Our target was a bacterial DNA-binding transcriptional regulator of the MerR family, possibly just one domain of it.

The target sequence: MATTRYCLVRYEEAGQYLRIEQVAEACGVHPELIDRFVRLGLIDPVDNESELLLFELDTVPLVRKIIRLRNDLGINYAGVGVVIDLLDRLDSLERRIEILEEQIAKLIALAST

The starting design, a 63-residue minibinder: MTPRQRRRFLAMLEFYKDGPPDVEPLEPLVYRAARELARENGLLPEFEEAMAAFEERARRRRR

Predicted structure:
């Protein structure tokens, strides 16, 4: 595990961060598309002192999700962020409904005793 | 709207206002949803400015 400690000093070998070319290769797209996603705010590079754009490993599945949404919905990438925000809103509302339904069930159970 | 969602929305607006010349317009349903999100979050002036700039650039390019 000495290699892991050495990689923590060198960002490209740490295995926790990817450069734009590595993200593009993992997703099967041209790096220019990854750059477009950054400019659209769909993905966020790591905040560091380097001038290099670095991404967390979790960026790969996020990029794949963005591509899937565009393909499934037939919308341009500029609009994908709006869809993501609406889906997050839907998830939040569904979770709230589940909580309220649990509370109603508890009240009904109490009233049956 | 979270700070992250706000930043992403503003980035989209900047992309339309001053991005590549080959950017396609938002689909009608997405446009309406984006406009409503802008209105709900106090960003309607910014949204309208970005869309107006985009339409002006598209009109000049289309000829």
């Amino acid at each position: 595990m000495a290699t892991t400690r050495y990689c923590l000093v060198r960002y490209e070998e740490a295995g926790q961060y990817l450069r734009i070319e590595q993200v593009a290769e993992a997703c099967g797209v041209h790096p220019e598309l990854i750059d477009r996603f950054v400019r659209l705010g769909l993905i966020d590079p790591v905040d560091n002192e380097s001038e290099l754009l670095l991404f967390e490993l979790d960026t790969v599945p996020l990029v794949r999700k963005i591509i899937r949404l565009r393909n499934d919905l037939g919308i341009n990438y500029a609009g994908v962020g709006v869809v993501i925000d609406l889906l997050d809103r839907l998830d939040s509302l569904e979770r709230r409904i589940e909580i309220l339904e649990e509370q109603i069930a508890k009240l009904i159970a109490l009233a049956s005793t | 709207m979270t700070p992250r969602q706000r930043r992403r929305f503003l980035a989209m607006l900047e992309f339309y206002k001053d991005g590549p010349p080959d950017v396609e317009p938002l689909e009608p349903l997405v446009y309406r949803a984006a406009r409503e999100l802008a209105r709900e979050n106090g960003l309607l002036p910014e949204f309208e400015e970005a869309m107006a700039a985009f339409e002006e650039r598209a009109r000049r390019r289309r000829r």

The site on the target took in a helical stretch from R36 to L40, another from A78 to R89, and the loop residues beside them, including G41, D44, I75 and N76. The binder faced it with its first two helices and their connecting loop. Every structure and binding effect here was computed, not measured. At each step, a script edited the working design, the best one so far, and the variant was compared with it.

## Step 1: E24Q+A53V

We began with E24Q+A53V, which was predicted to strengthen binding. Binder position 24, in the loop, hydrogen-bonded to target N76 through its backbone both before and after. Position 53, in the third helix, had no lasting contact either way. A salt bridge did appear between binder D22 and target R36, but neither edit could be credited alone. Both were carried into the working design.

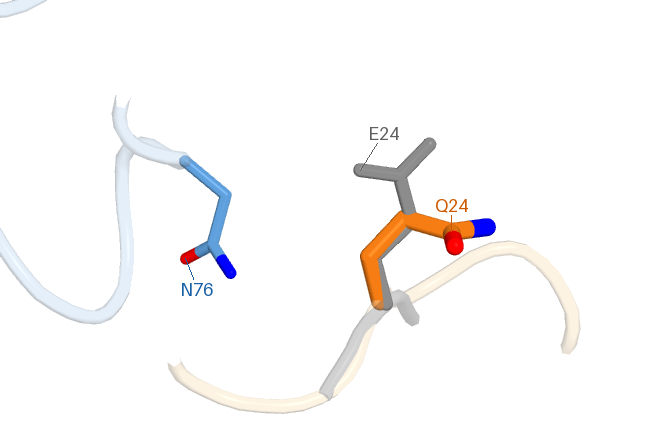
E24Q near target N76, with the old side chain in gray, the new in orange and target residues in blue. Throughout, dashed lines are the polar contacts of just the one model drawn; only those that persist from model to model count as bonds in the text.

## Step 2: L26S

L26S was predicted to weaken binding greatly. The binder's loop leucine had rested against target A78, and with serine the model could not place the binder reliably. A small polar side chain probably could not replace that hydrophobic contact.

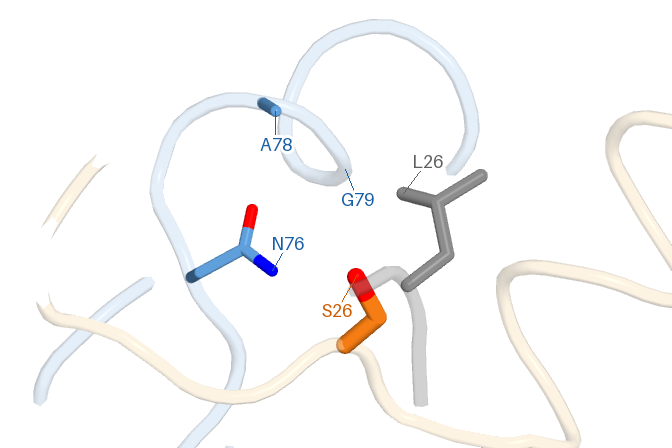
L26S laid onto the earlier design's pose, near target N76, A78 and G79.

## Step 3: L26R

With L26R, the binder was far less likely to bind, by the model. Again no trustworthy pose emerged. Arginine has length to spare but ends in a charge, so together with serine it suggested that the spot beside target A78 needed a nonpolar partner. L26 stayed.

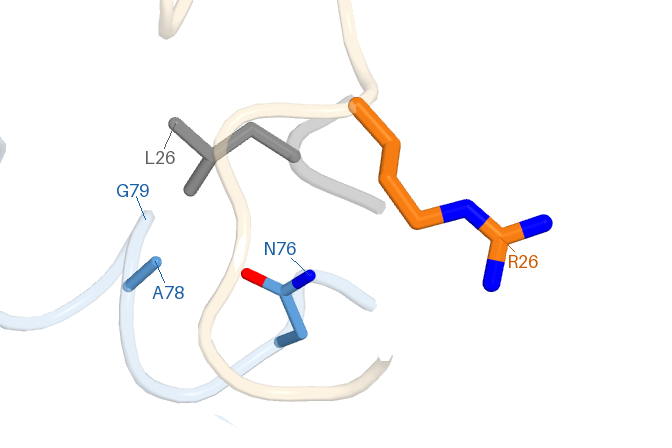
L26R near target N76, A78 and G79.

## Step 4: Q5E+R8E

The pair Q5E+R8E was expected to reduce affinity sharply. In the binder's first helix, Q5 had leaned on target D85, while R8 formed a salt bridge with D85 and lay against G41 and L42. The variant had no dependable pose. New negative charges facing an aspartate plausibly caused repulsion, although the edits' shares could not be separated.

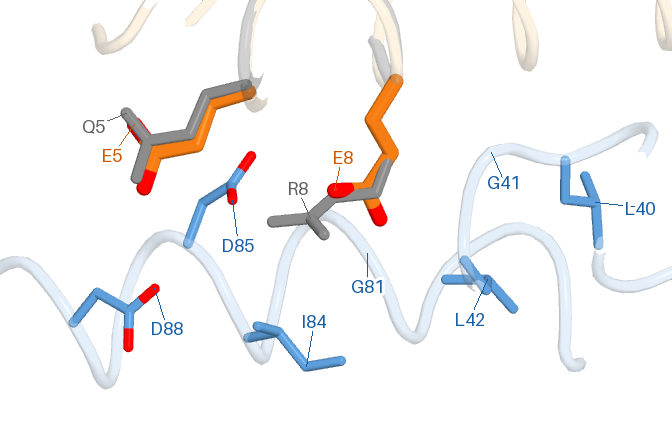
Q5E+R8E laid onto the earlier design's pose, near target G41, L42 and D85.

## Step 5: R8N

R8N was predicted to be very harmful. The asparagine hydrogen-bonded to the backbone of target L40 and G41, but gave up the D85 salt bridge and the L42 contact. Binder F15 and D22 also lost hold of target R36. A short, neutral side chain apparently could not match arginine's reach and charge.

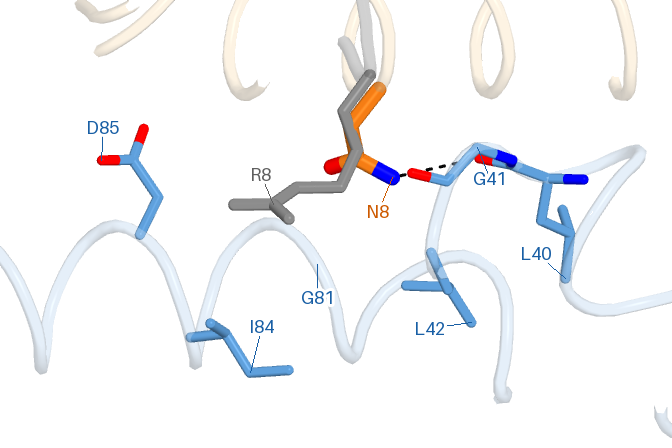
R8N among target L40, G41, L42 and D85.

## Step 6: R7Y

For R7Y, the prediction was weaker binding. Binder R7, in the first helix, only grazed target D44 in the working design, and tyrosine grazed G41 instead. Binder R4 gained a hydrogen bond to the G41 backbone. Removing a positive charge near D44 may have mattered, but such faint contacts explained little.

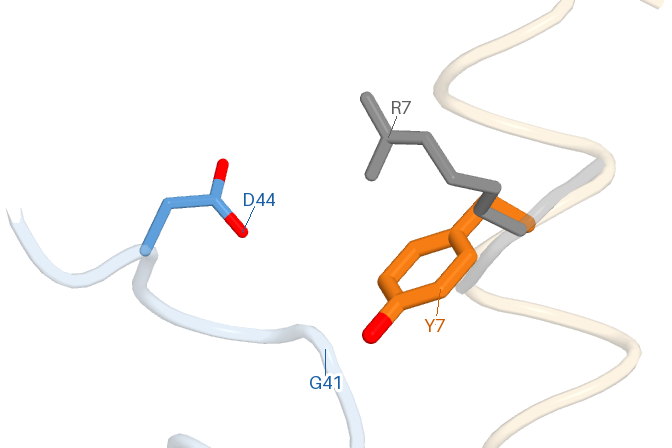
R7Y near target G41 and D44.

## Step 7: R8S+E40Q

Next came R8S+E40Q, expected to reduce affinity. Serine hydrogen-bonded to the target's G41 backbone but no longer reached D85. In the binder's second helix, E40's salt bridge with target R89 became a hydrogen bond, and the bridge from binder D22 to target R36 vanished too. Lost charge pairing was a likely cause, though the contacts did not show why this pair cost less than R8N alone.

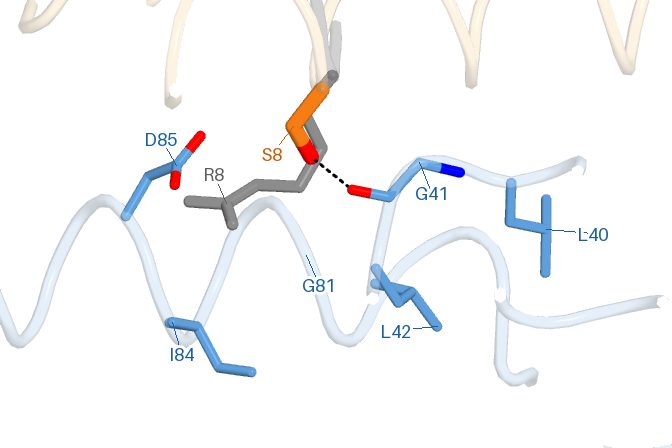
R8S among target L40, G41, L42 and D85.

## Step 8: D18Q+E40D

D18Q+E40D was predicted to be harmful. Binder position 18, in the first helix, went from a backbone hydrogen bond with target R39 to a glancing contact, and binder D22 lost target R36. The aspartate at 40 still bridged to target R89. Its shorter reach might have strained that pairing, but the fault could equally have lain with D18Q.

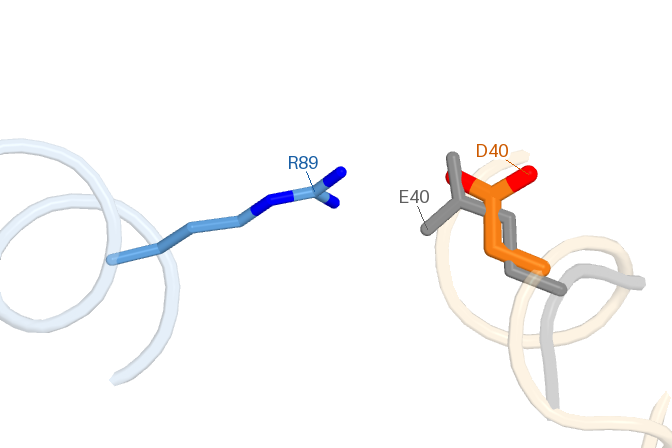
E40D beside target R89.

## Step 9: M12I

The model rated M12I much less likely to bind. Methionine had extended from the first helix to target A78 and V82, whereas isoleucine met G81 instead. Binder Q5 lost target D85, and new polar contacts, including a salt bridge from binder R8 to target D88, did not compensate. Both side chains are hydrophobic, so shape seemed to matter: flexible methionine reached where branched isoleucine did not.

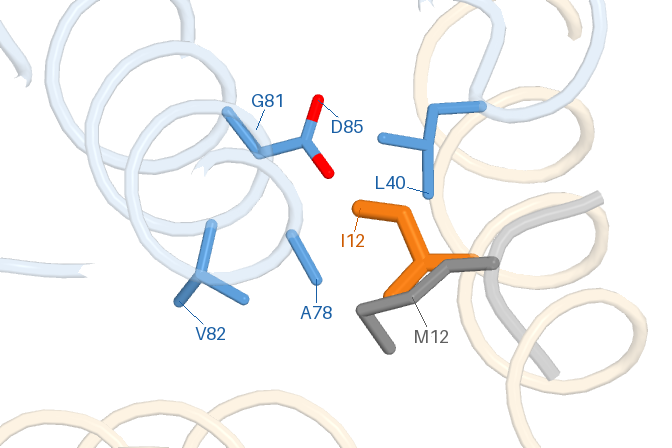
M12I among target L40, A78, G81, V82 and D85.

## Step 10: R7K+V30A

R7K+V30A was predicted to weaken binding severely. Lysine kept both the charge and the faint contact with target D44. In the second helix, V30 had sat against target I75, G79 and V82, while alanine only skimmed the last two. That thinner hydrophobic contact was the likelier cause, though V30A was never tried alone.

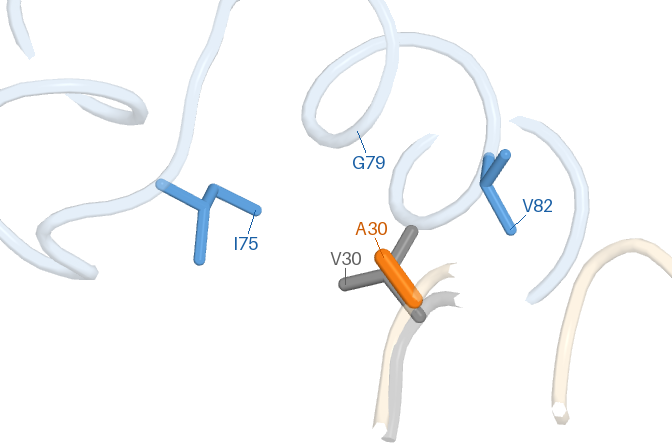
V30A facing target I75, G79 and V82.

## Step 11: F15Y

F15Y was expected to enhance affinity. This first-helix ring lay against target R36, R39 and L40 before and after, while the salt bridge from binder D22 to R36 disappeared. A hydroxyl may suit the polar surroundings of the arginines while the ring still covers the leucine, but no new contact accounted for the gain. Y15 joined the working design.

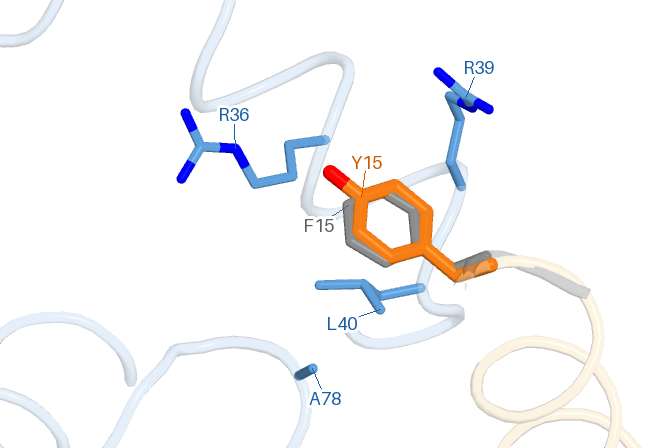
F15Y among target R36, R39, L40 and A78.

## Step 12: D18S

D18S was predicted to be harmless, with no clear gain either. By then binder D18 only brushed target R39, and serine made no persistent contact, so there was probably little to lose. The working design kept D18.

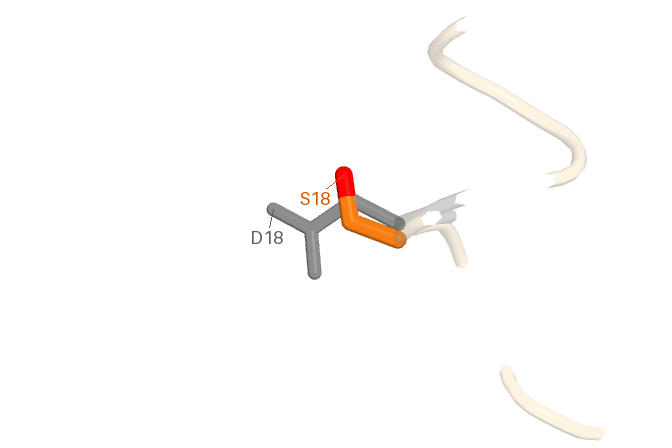
D18S, with no target residue close enough to be drawn.

## Step 13: E27Y

A large drop in affinity was expected from E27Y. The binder's loop glutamate had lain against target I75 and hydrogen-bonded to the backbone of N76. Tyrosine kept the I75 contact but lost the bond, which suggested that covering I75 was not enough without a well-placed acceptor for that backbone.

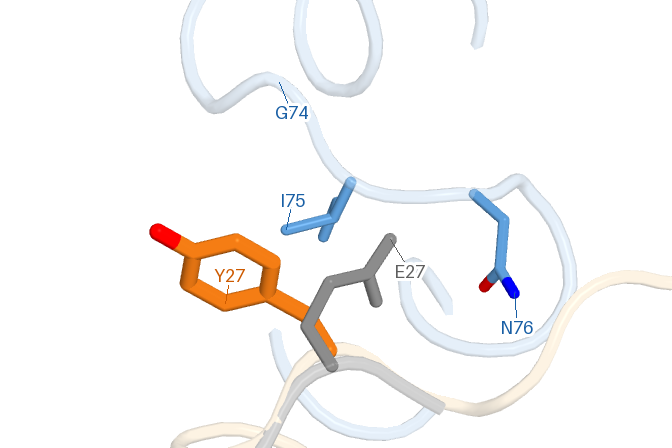
E27Y beside target G74, I75 and N76.

## Step 14: E40V

E40V was predicted to weaken binding. Valine, short and uncharged, lost the salt bridge to target R89 and found nothing in its place. Binder R8 also shifted from target L42 toward G81 and the G41 backbone. Taken with the glutamine and aspartate variants, this hinted that position 40 benefited from both charge and reach.

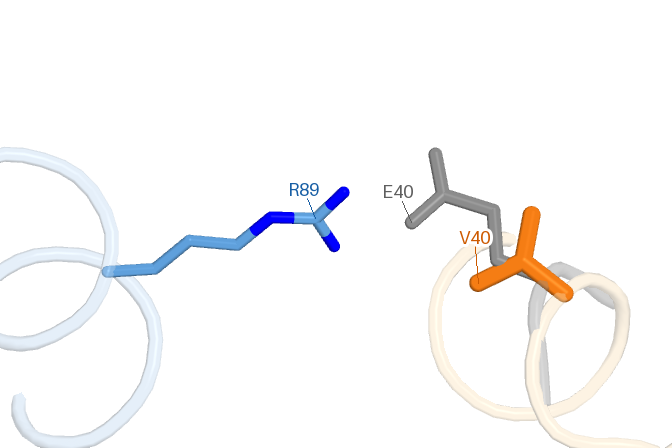
E40V beside target R89.

## Step 15: E27S+A33F

By the model, E27S+A33F left the binder far less likely to bind. Serine lost the hydrogen bond to target N76 and kept only a trace of contact with I75. In the second helix, phenylalanine settled against target L86, which alanine had hardly reached, while binder A11 lost target L40. The missing N76 bond echoed E27Y, but the bulky ring might also have displaced the binder.

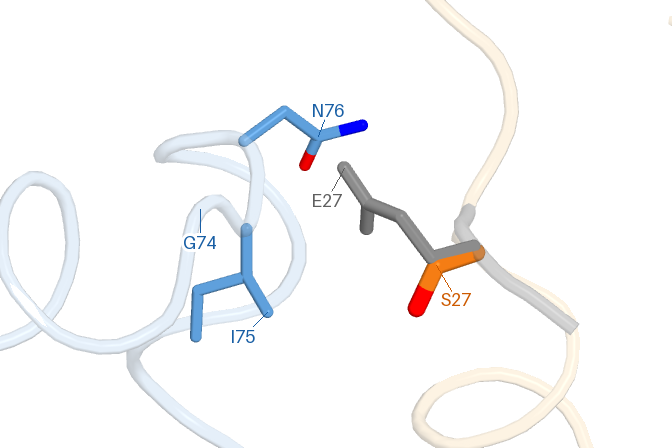
E27S beside target G74, I75 and N76.

## Step 16: A34F+L37A

A34F+L37A was predicted to be highly harmful. In the second helix, A34 had fitted against target V82, and L37 had lightly touched L86 and R89. The model found no convincing placement for the variant. A ring might have crowded V82, or trimming the leucine might have left a gap.

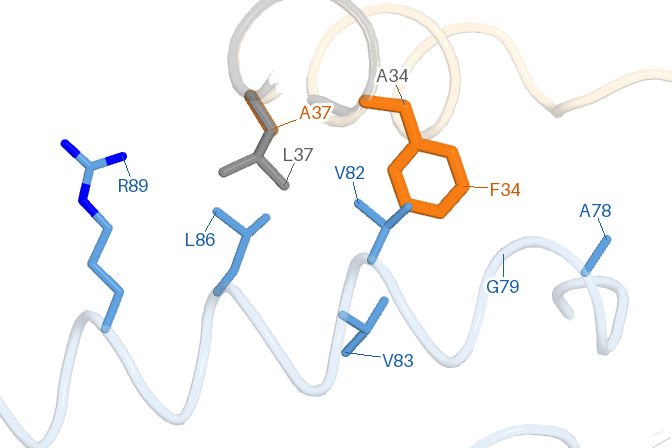
A34F+L37A laid onto the earlier design's pose, near target V82, L86 and R89.

## Step 17: V23E+L37M

With V23E+L37M, binding was predicted to strengthen. Binder V23, in the loop, had made no regular contact, but glutamate formed a salt bridge with target R36 and a hydrogen bond to N76. Methionine at 37 turned a light touch on target L86 into a fuller contact. Elsewhere, binder Y15 hydrogen-bonded to R36, and Y16 and E27 gained contacts with N76, although P25 lost its backbone bond there. Either the polar network or the hydrophobic fit could have helped, and both edits entered the working design.

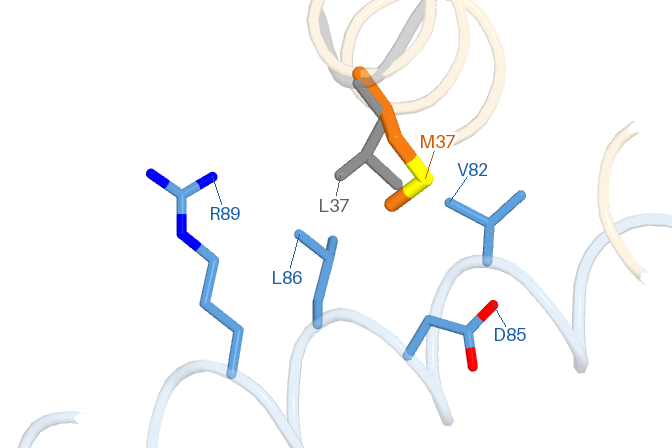
L37M near target V82, D85, L86 and R89.

## Step 18: V30L

V30L was expected to leave affinity about the same. Leucine kept the contacts with target I75 and G79 and added V83. However, binder Y15 and E23 lost their polar links to target R36, and E27 lost its bond to the N76 backbone. The gain and losses may have cancelled, and V30 stayed.

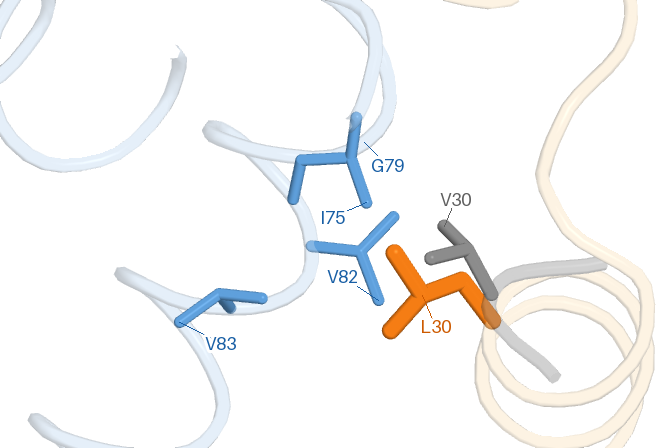
V30L facing target I75, G79, V82 and V83.

## What the target asked of a binder

The best design was the one from step 17, carrying F15Y+V23E+E24Q+L37M+A53V. It had a confidently modelled interface and was predicted to bind far more strongly than the start.

The final sequence: MTPRQRRRFLAMLEYYKDGPPDEQPLEPLVYRAAREMARENGLLPEFEEAMAVFEERARRRRR

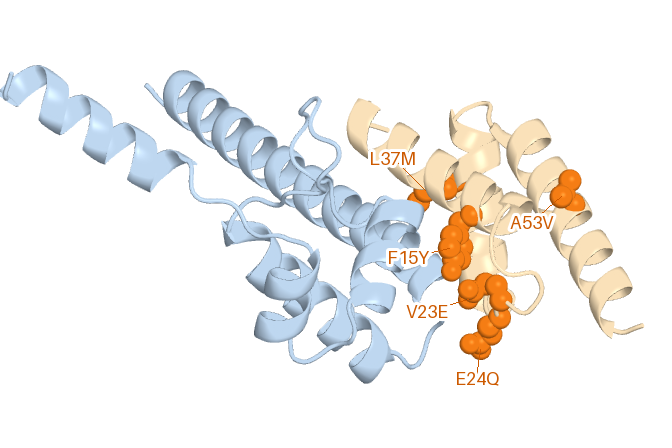
The final complex, with the target in pale blue, the binder in pale orange and the side chains that differ from the start as orange spheres.

The predictions favored a hydrophobic center of well-fitted side chains: flexible binder M12 against target A78 and V82, nonpolar L26 against A78, and valine or leucine at 30 against I75 and G79. Small A34 and longer M37 extended it over target V82 and L86, though those positions were only edited in pairs.

Around that center, they favored long, charged side chains: binder R8 for target D85, E40 for R89, and E27 to accept a hydrogen bond from the N76 backbone. Tyrosine was preferred to phenylalanine at 15, against target R36, R39 and L40, and E23, part of a favorable pair, linked R36 and N76.

They argued against polar residues at binder position 26, isoleucine at 12, an aromatic ring at 7, acids facing target D85, and giving up R8, E27 or E40. Extra contacts alone did not guarantee better predicted binding, particularly when they displaced existing ones.